# Substitutions in an antibody against a VAMP7-like protein

Target, vesicle-associated membrane protein 7-like: MAILFAVVARSCTILAKHAWCGGNFLEVTEQILAKIPSENNKLTYSHGSYLFHYICHDRIIYLCITDDDFERSRAFSFLGEVKKRFQTTYGSRAQTALPYAMKSEFPSTLMAQM

Starting antibody Fv: VH: QVQLVQSGAEVKKPGSSVKVSCKASGGFFLLDRISWVRQAPGQGLEWMGWIDLLIVKTNYAQKFQGRVIITADESSNTAYMELNSLKSEDTAVYYCAKKEVTLIYGGGKDRIPMNIIWGQGTMVTVSS VL: DIVLTQTPLSLPVSLGDQASISCRSSQSLLDSNGNNYLHWYLQKPGQSPKLLIYKASNRASGVPDRFSGSGSGTDFTLKISRVEAEDLGVYFCSQDTPYYPITFGAGTKLELK

Predicted structure:
Amino acid sequence: MAILFAVVARSCTILAKHAWCGGNFLEVTEQILAKIPSENNKLTYSHGSYLFHYICHDRIIYLCITDDDFERSRAFSFLGEVKKRFQTTYGSRAQTALPYAMKSEFPSTLMAQM
Amino acid sequence: QVQLVQSGAEVKKPGSSVKVSCKASGGFFLLDRISWVRQAPGQGLEWMGWIDLLIVKTNYAQKFQGRVIITADESSNTAYMELNSLKSEDTAVYYCAKKEVTLIYGGGKDRIPMNIIWGQGTMVTVSS
Amino acid sequence: DIVLTQTPLSLPVSLGDQASISCRSSQSLLDSNGNNYLHWYLQKPGQSPKLLIYKASNRASGVPDRFSGSGSGTDFTLKISRVEAEDLGVYFCSQDTPYYPITFGAGTKLELK
Repeated sequence: MAILFAVVARSCTILAKHAWCGGNFLEVTEQILAKIPSENNKLTYSHGSYLFHYICHDRIIYLCITDDDFERSRAFSFLGEVKKRFQTTYGSRAQTALPYAMKSEFPSTLMAQM
Repeated sequence: QVQLVQSGAEVKKPGSSVKVSCKASGGFFLLDRISWVRQAPGQGLEWMGWIDLLIVKTNYAQKFQGRVIITADESSNTAYMELNSLKSEDTAVYYCAKKEVTLIYGGGKDRIPMNIIWGQGTMVTVSS
Repeated sequence: DIVLTQTPLSLPVSLGDQASISCRSSQSLLDSNGNNYLHWYLQKPGQSPKLLIYKASNRASGVPDRFSGSGSGTDFTLKISRVEAEDLGVYFCSQDTPYYPITFGAGTKLELK
């Protein structure tokens, strides 16, 4: 029951990522990101033993992968905190940031939420 | 729609091996955790192990450790269970199983719906 | 391993009866988040098992509301409020507690008197 992987992306461009264990997370996430619509929303996909939670806001996607028994409200609370920190740190610069420009946000956010 | 289709029935001699296939159609195979469960005639269900394609791990029940090998071929969306050194008590129907995909809107507190997809089963008979 | 003990092993009923099946675990299946890792299946002759109830009390998709699950920790119950002919078969409880081998109860055969 854990958060396994998290990303912040603009469309299909990954701005930051973090993995808490080994696995094919990046490959899988890139395929998922390609399918996410650009409108603002919150969504959970359940697939196999894993859940994919995301918040899309202003074309920035905040996504995490969790075990299937991880409570959705906790996952969205984590993503909300990641979003808050990214907006505070980068604001509109996230719209033009280069790949992986924002990689430092997840460890401190994870500790605050866990 | 996601389906699990297994290979056909097999008759084996004691001491040999069997390899049962389980092809997943639909869905995204790299995200799957495929479990193998067997059922001897007139008996209950017995979990043998699983392979998890996302975290790239296998996990085997202690009873089968050293005799069972669970693998997968991503190019064909097929999982395999190989059981070695067969004995008459290995006569059973062998099932593969996985969780079904569910789409859920919003960030609510509702529990995630769960369902399980089972293969049709593969009868393996071990006789001399 | 976590042992699941089902009672009764055979449950003769008439159509329209209420039926009740017990599953007891050798250790708690409840986690710190309030999840019980206990599930119920029905297996009809010649068929694969079908999930009825997940995490103690939640009906799987397409399962009629005459099926209900209850309990927590070590004691769990499956109830059928009015038995129909399609409900006959063998009922299994199962647990998938993290970091433990998955195990099943021995089954309860629901059959006509």

The site spans the target's strand around Thr44 to His47, a helix bearing Phe25 and Val28, the loop at Asn24, and an acidic stretch from Asp67 to Asp69, followed by Arg72. Antibody residues are marked heavy or light and numbered sequentially along each chain. All structures and outcomes here are model predictions, not measurements. Each round modifies the best design so far and is compared with it.

## Round 1: heavy Ile104 to Pro

Q: What does proline do in CDR-H3?

A: Predicted affinity rises, and Pro104 is kept. Heavy Ile104 made a backbone hydrogen bond with target Thr44 and packed against Arg72, whereas proline has no steady contact. Two hydrogen bonds to target His47 also disappear, while heavy Val56 reaches target Gly23. The contacts don't explain the gain; proline may usefully constrain the loop.

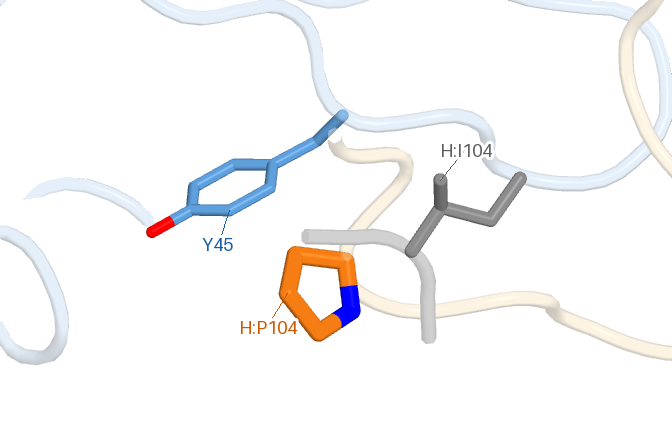
Heavy Ile104 to Pro near target Tyr45, with the old side chain gray, the new orange and target residues blue. Dashes in these pictures mark polar contacts in a single prediction; the text follows the consensus of the predictions, so the two can differ.

## Round 2: heavy Thr102 to Ser and Tyr105 to Pro

Q: How do substitutions on either side of that proline fare?

A: They are predicted to be tolerated, without gain, and are not kept. Heavy position 102 loses its faint touch on target Ser46. Heavy Pro105 preserves packing on target Tyr45 and adds a backbone hydrogen bond, but heavy Lys99 loses its salt bridge to target Asp68. These changes may offset each other.

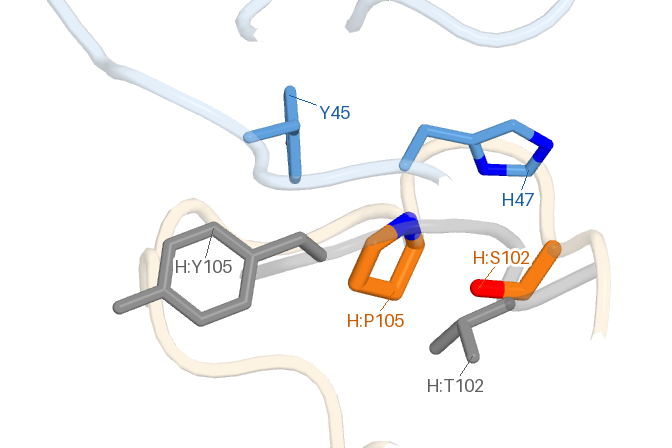
Heavy Tyr105 to Pro and Thr102 to Ser, with target Tyr45 and His47.

## Round 3: heavy Asp52 to Ala

Q: What follows from shortening this CDR-H2 side chain?

A: The result is a predicted loss, so aspartate stays. It both packs against and hydrogen-bonds to target Tyr50. Alanine only grazes that residue and has no side-chain acceptor for its hydroxyl, which probably explains the cost.

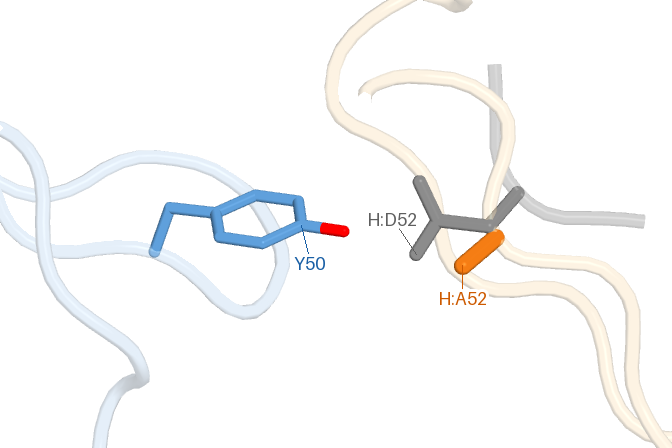
Heavy Asp52 to Ala beside target Tyr50.

## Round 4: heavy Leu103 to Gln and light Tyr37 to Asn

Q: What happens when CDR-H3 and CDR-L1 change together?

A: The calculation favors the pair, and both carry forward. Heavy Leu103 packed on target Tyr45 and light Tyr37 hydrogen-bonded to target Asp69; neither replacement makes steady contact. New hydrogen bonds form elsewhere: heavy Tyr105 to target Thr44, backbone to backbone, light Ser32 to the target's Asp69 backbone, and light Tyr99 to target Asp67. The benefit seems indirect and cannot be assigned to either substitution.

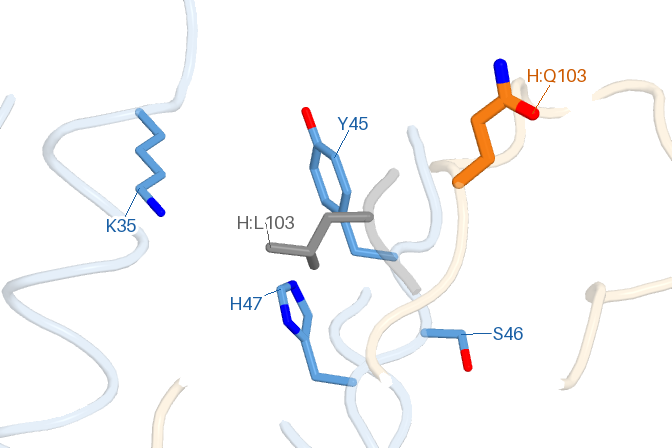
Heavy Leu103 to Gln, with target Lys35, Tyr45, Ser46 and His47.

## Round 5: heavy Val101 to Leu and Lys109 to Asp

Q: How does CDR-H3 take a larger hydrophobe and a charge reversal?

A: Predicted affinity holds level, and neither is adopted. Heavy Leu101 extends its packing from target His47 to Ser46, while heavy Asp109 loses the backbone hydrogen bond that lysine made to target Arg72. The opposite charge creates no salt bridge.

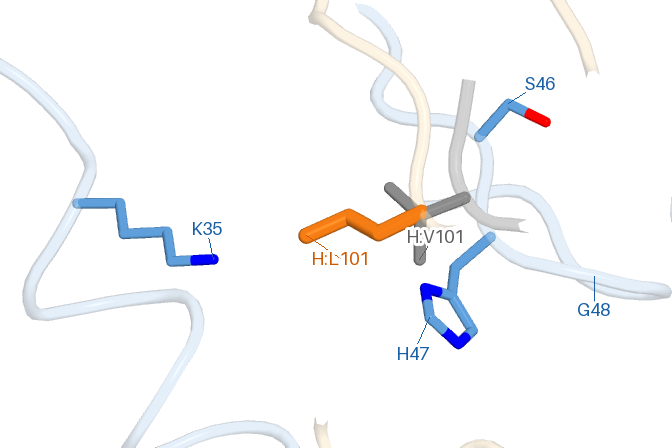
Heavy Val101 to Leu, with target Lys35, Ser46, His47 and Gly48.

## Round 6: heavy Tyr105 to Asn and Gly107 to Tyr

Q: Does moving an aromatic ring along CDR-H3 matter?

A: The move is predicted to be tolerated, leaving the best design so far unchanged. Heavy Asn105 keeps the backbone bond with target Thr44, which needs no ring. Heavy Tyr107 packs on target Lys42, Ser73 and Phe76, where glycine had no steady contact, yet the pair gains nothing overall.

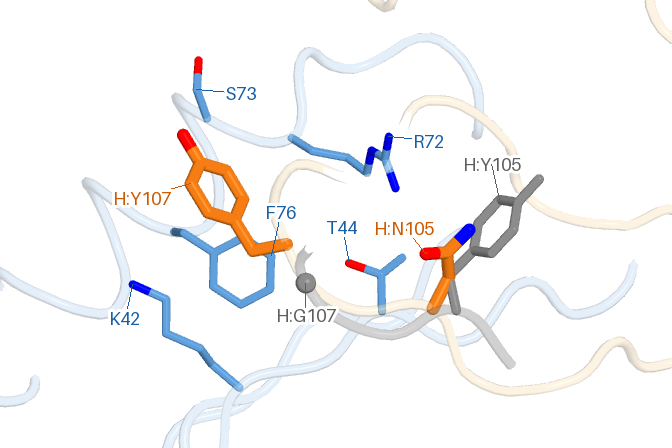
Heavy Tyr105 to Asn and Gly107 to Tyr, with target Lys42, Thr44, Arg72, Ser73 and Phe76.

## Round 7: heavy Asp52 to Val and Ile112 to Val

Q: What comes of placing valines in CDR-H2 and CDR-H3?

A: Predicted affinity falls sharply, and both are dropped. Heavy Val52 packs on target Tyr50 but cannot supply the hydrogen bond. Heavy Val112, a carbon shorter than isoleucine, loses target Ser46 and Leu51. Round 3 implicates the missing aspartate, though both substitutions may contribute.

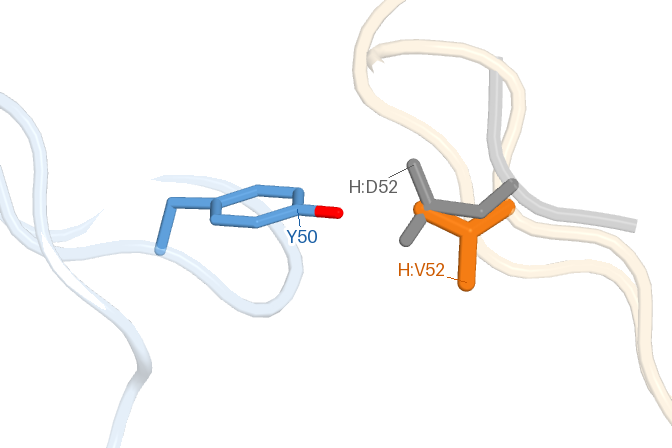
Heavy Asp52 to Val beside target Tyr50.

## Round 8: light Ser32 to Phe

Q: How does a bulky ring fare in CDR-L1?

A: No clear change in affinity is predicted, so serine remains. Its hydrogen bond to the target's Asp69 backbone gives way to phenylalanine packing on target Met1, and heavy Gly107 gains a backbone bond to target Arg72. The exchange appears roughly even.

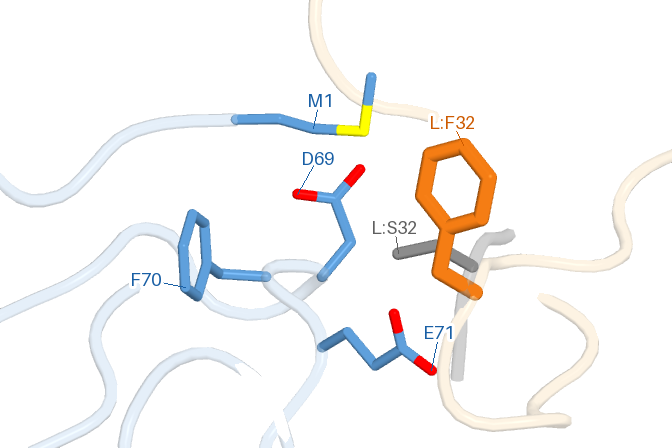
Light Ser32 to Phe, with target Met1, Asp69, Phe70 and Glu71.

## Round 9: heavy Val101 to Leu and Tyr105 to Lys

Q: What if Leu101 is paired with another CDR-H3 substitution?

A: This combination is disfavored by the calculation and discarded. Heavy Leu101 still packs on target His47, but heavy Lys105 loses the backbone bond with target Thr44, and heavy Phe28 and Leu30 leave target Val28. Since Leu101 was tolerated in round 5's pair, lysine is the likelier cause, perhaps by shifting the loop.

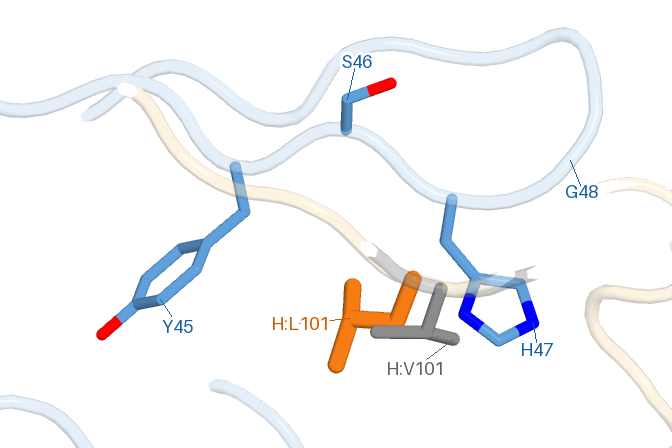
Heavy Val101 to Leu, with target Tyr45, Ser46, His47 and Gly48.

## Round 10: heavy Pro104 to Val

Q: What does a branched residue do at this CDR-H3 position?

A: It is expected to reduce affinity, so proline stays. Valine trades proline's current packing on target Tyr45 for the original isoleucine's contacts with Thr44 and Arg72. Hydrogen bonds to target His47 return, but those gained in round 4 vanish. Proline has now outperformed both branched residues, suggesting that loop shape matters more than this position's own contacts.

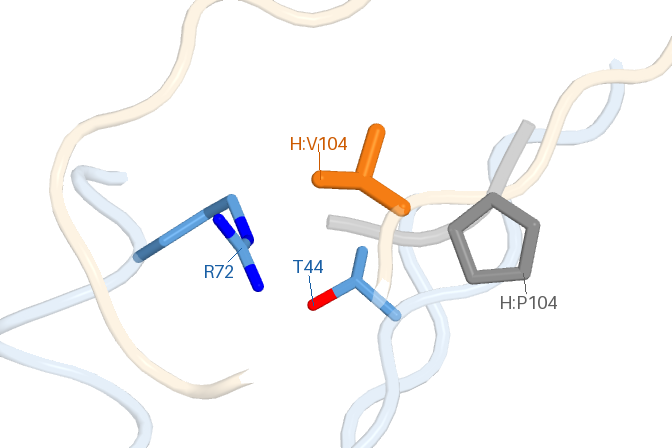
Heavy Pro104 to Val, with target Thr44 and Arg72.

## Round 11: heavy Val56 to Arg and light Tyr99 to Arg

Q: What is the effect of arginines in CDR-H2 and CDR-L3?

A: The pair is predicted to be advantageous and is carried forward. Heavy Val56 only brushed target Gly23 and Asn24; arginine packs on both and hydrogen-bonds to Asn24. Light Tyr99 hydrogen-bonded to target Asp67 and the Met1 backbone; arginine packs on Met1 and forms salt bridges with Asp67 and Asp69. Positive charge plausibly suits this acidic patch, but neither substitution is tested alone.

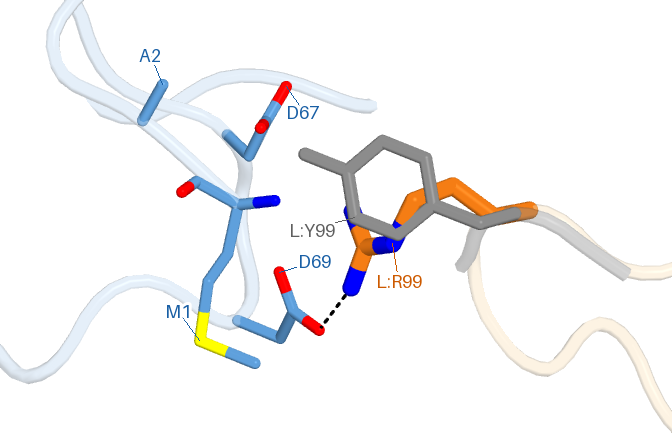
Light Tyr99 to Arg, with target Met1, Ala2, Asp67 and Asp69.

## Round 12: heavy Asp32 to Met and Asp110 to Glu

Q: How does replacing aspartates in CDR-H1 and CDR-H3 turn out?

A: A large predicted loss rules the pair out. Neither aspartate had steady target contact; heavy Met32 has none either, and heavy Glu110 just grazes target Arg72. Elsewhere, heavy Lys99, heavy Val101 and light Asp31 lose packing on target Gly48, His47 and Asp69, respectively, suggesting an indirect disturbance.

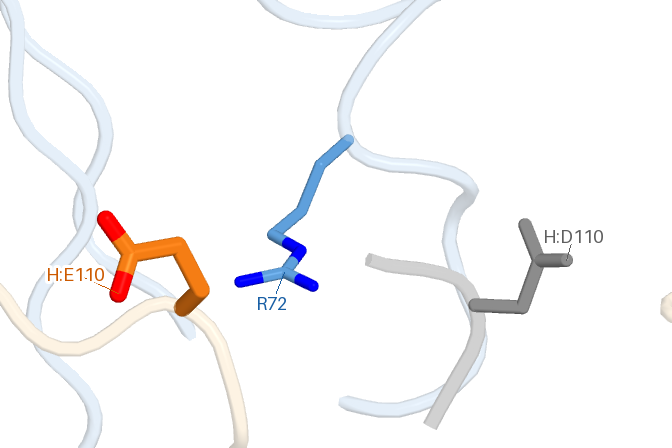
Heavy Asp110 to Glu near target Arg72.

## Round 13: heavy Asp110 to Glu

Q: What does this substitution do alone?

A: It is predicted to be tolerated, with no advantage, and is not kept. Glutamate preserves the charge and again only grazes target Arg72. This points to heavy Met32 as the main problem in round 12, possibly because Asp32 supports the surrounding loops.

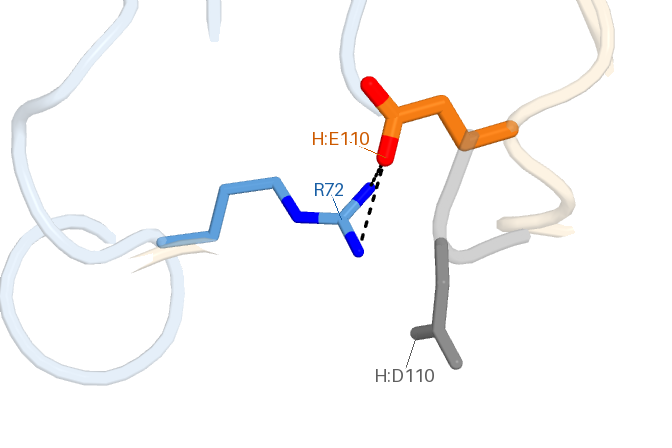
Heavy Asp110 to Glu on its own, with target Arg72.

## Round 14: heavy Phe28 to Met and Gly106 to Ser

Q: How do these CDR-H1 and CDR-H3 substitutions combine?

A: Predicted affinity is about the same, so neither is retained. Heavy Met28 packs on target Val28 and Gln31 as phenylalanine did, and heavy Ser106, like glycine, skims target Leu43. Heavy Asp110 gains a salt bridge to target Arg72, while heavy Arg56 loses packing on target Asn24.

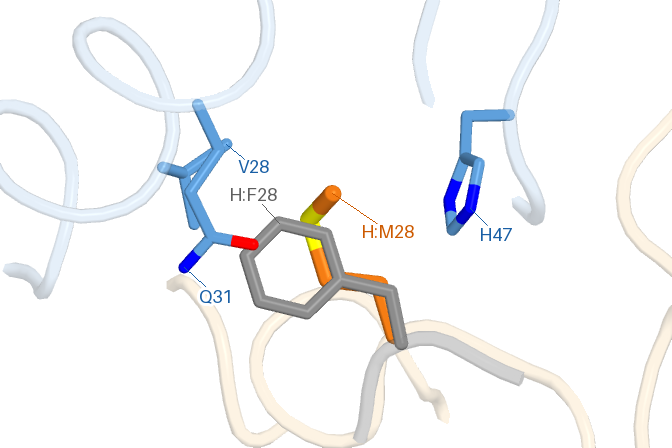
Heavy Phe28 to Met, with target Val28, Gln31 and His47.

## Round 15: heavy Phe28 to Met

Q: What does methionine do by itself?

A: The calculation is again indifferent, and phenylalanine stays. Heavy Met28 keeps target Gln31 but loses Val28, while packing on target Asn24 passes from heavy Arg56 to Leu30. A flexible hydrophobe apparently serves as well as a ring against this helix.

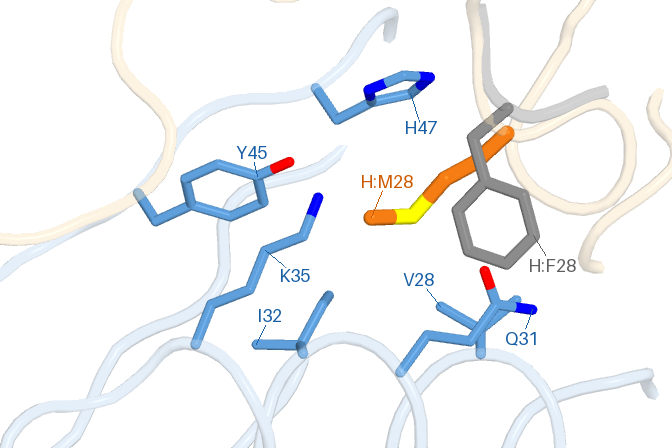
Heavy Phe28 to Met alone, with target Val28, Gln31, Ile32, Lys35, Tyr45 and His47.

## The final design

The best design overall comes from round 11. It carries heavy Val56 to Arg, Leu103 to Gln and Ile104 to Pro, plus light Tyr37 to Asn and Tyr99 to Arg. Its predicted affinity is far above that of the start, and its interface is modelled with confidence.

Final sequence: VH: QVQLVQSGAEVKKPGSSVKVSCKASGGFFLLDRISWVRQAPGQGLEWMGWIDLLIRKTNYAQKFQGRVIITADESSNTAYMELNSLKSEDTAVYYCAKKEVTQPYGGGKDRIPMNIIWGQGTMVTVSS VL: DIVLTQTPLSLPVSLGDQASISCRSSQSLLDSNGNNNLHWYLQKPGQSPKLLIYKASNRASGVPDRFSGSGSGTDFTLKISRVEAEDLGVYFCSQDTPRYPITFGAGTKLELK

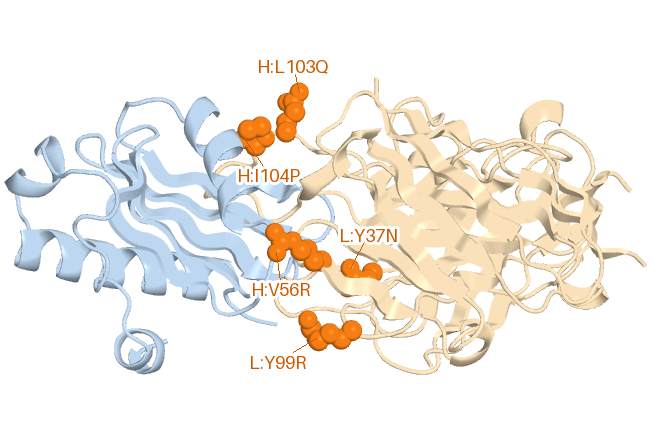
The final complex, with the target pale blue, the antibody pale orange and side chains that differ from the start as orange spheres.

## What the target wants

The predictions favor a hydrogen-bond acceptor, heavy Asp52, at target Tyr50. Hydrophobic heavy Phe28, Leu31, Leu54 and Ile55 cover the helix around target Phe25 and Val28, with methionine acceptable at heavy 28. The acidic loop, target Asp67 to Asp69, is met by positive heavy Lys99 and light Arg99; the latter is favored together with heavy Arg56, a long hydrogen-bond donor at target Asn24.

Along the target's strand, the calculation prefers proline at heavy 104, in a loop that pairs the backbone of heavy 105 with target Thr44 and places aliphatic heavy Val101 and Ile112 on target His47 and Ser46.

The predictions argue against nonpolar replacements for heavy Asp52 and branched residues at heavy 104. On evidence from paired substitutions, heavy Met32, Lys105 and possibly Val112 are also best avoided. Added contact alone does not assure a predicted gain, and residues with no steady target contact can still matter.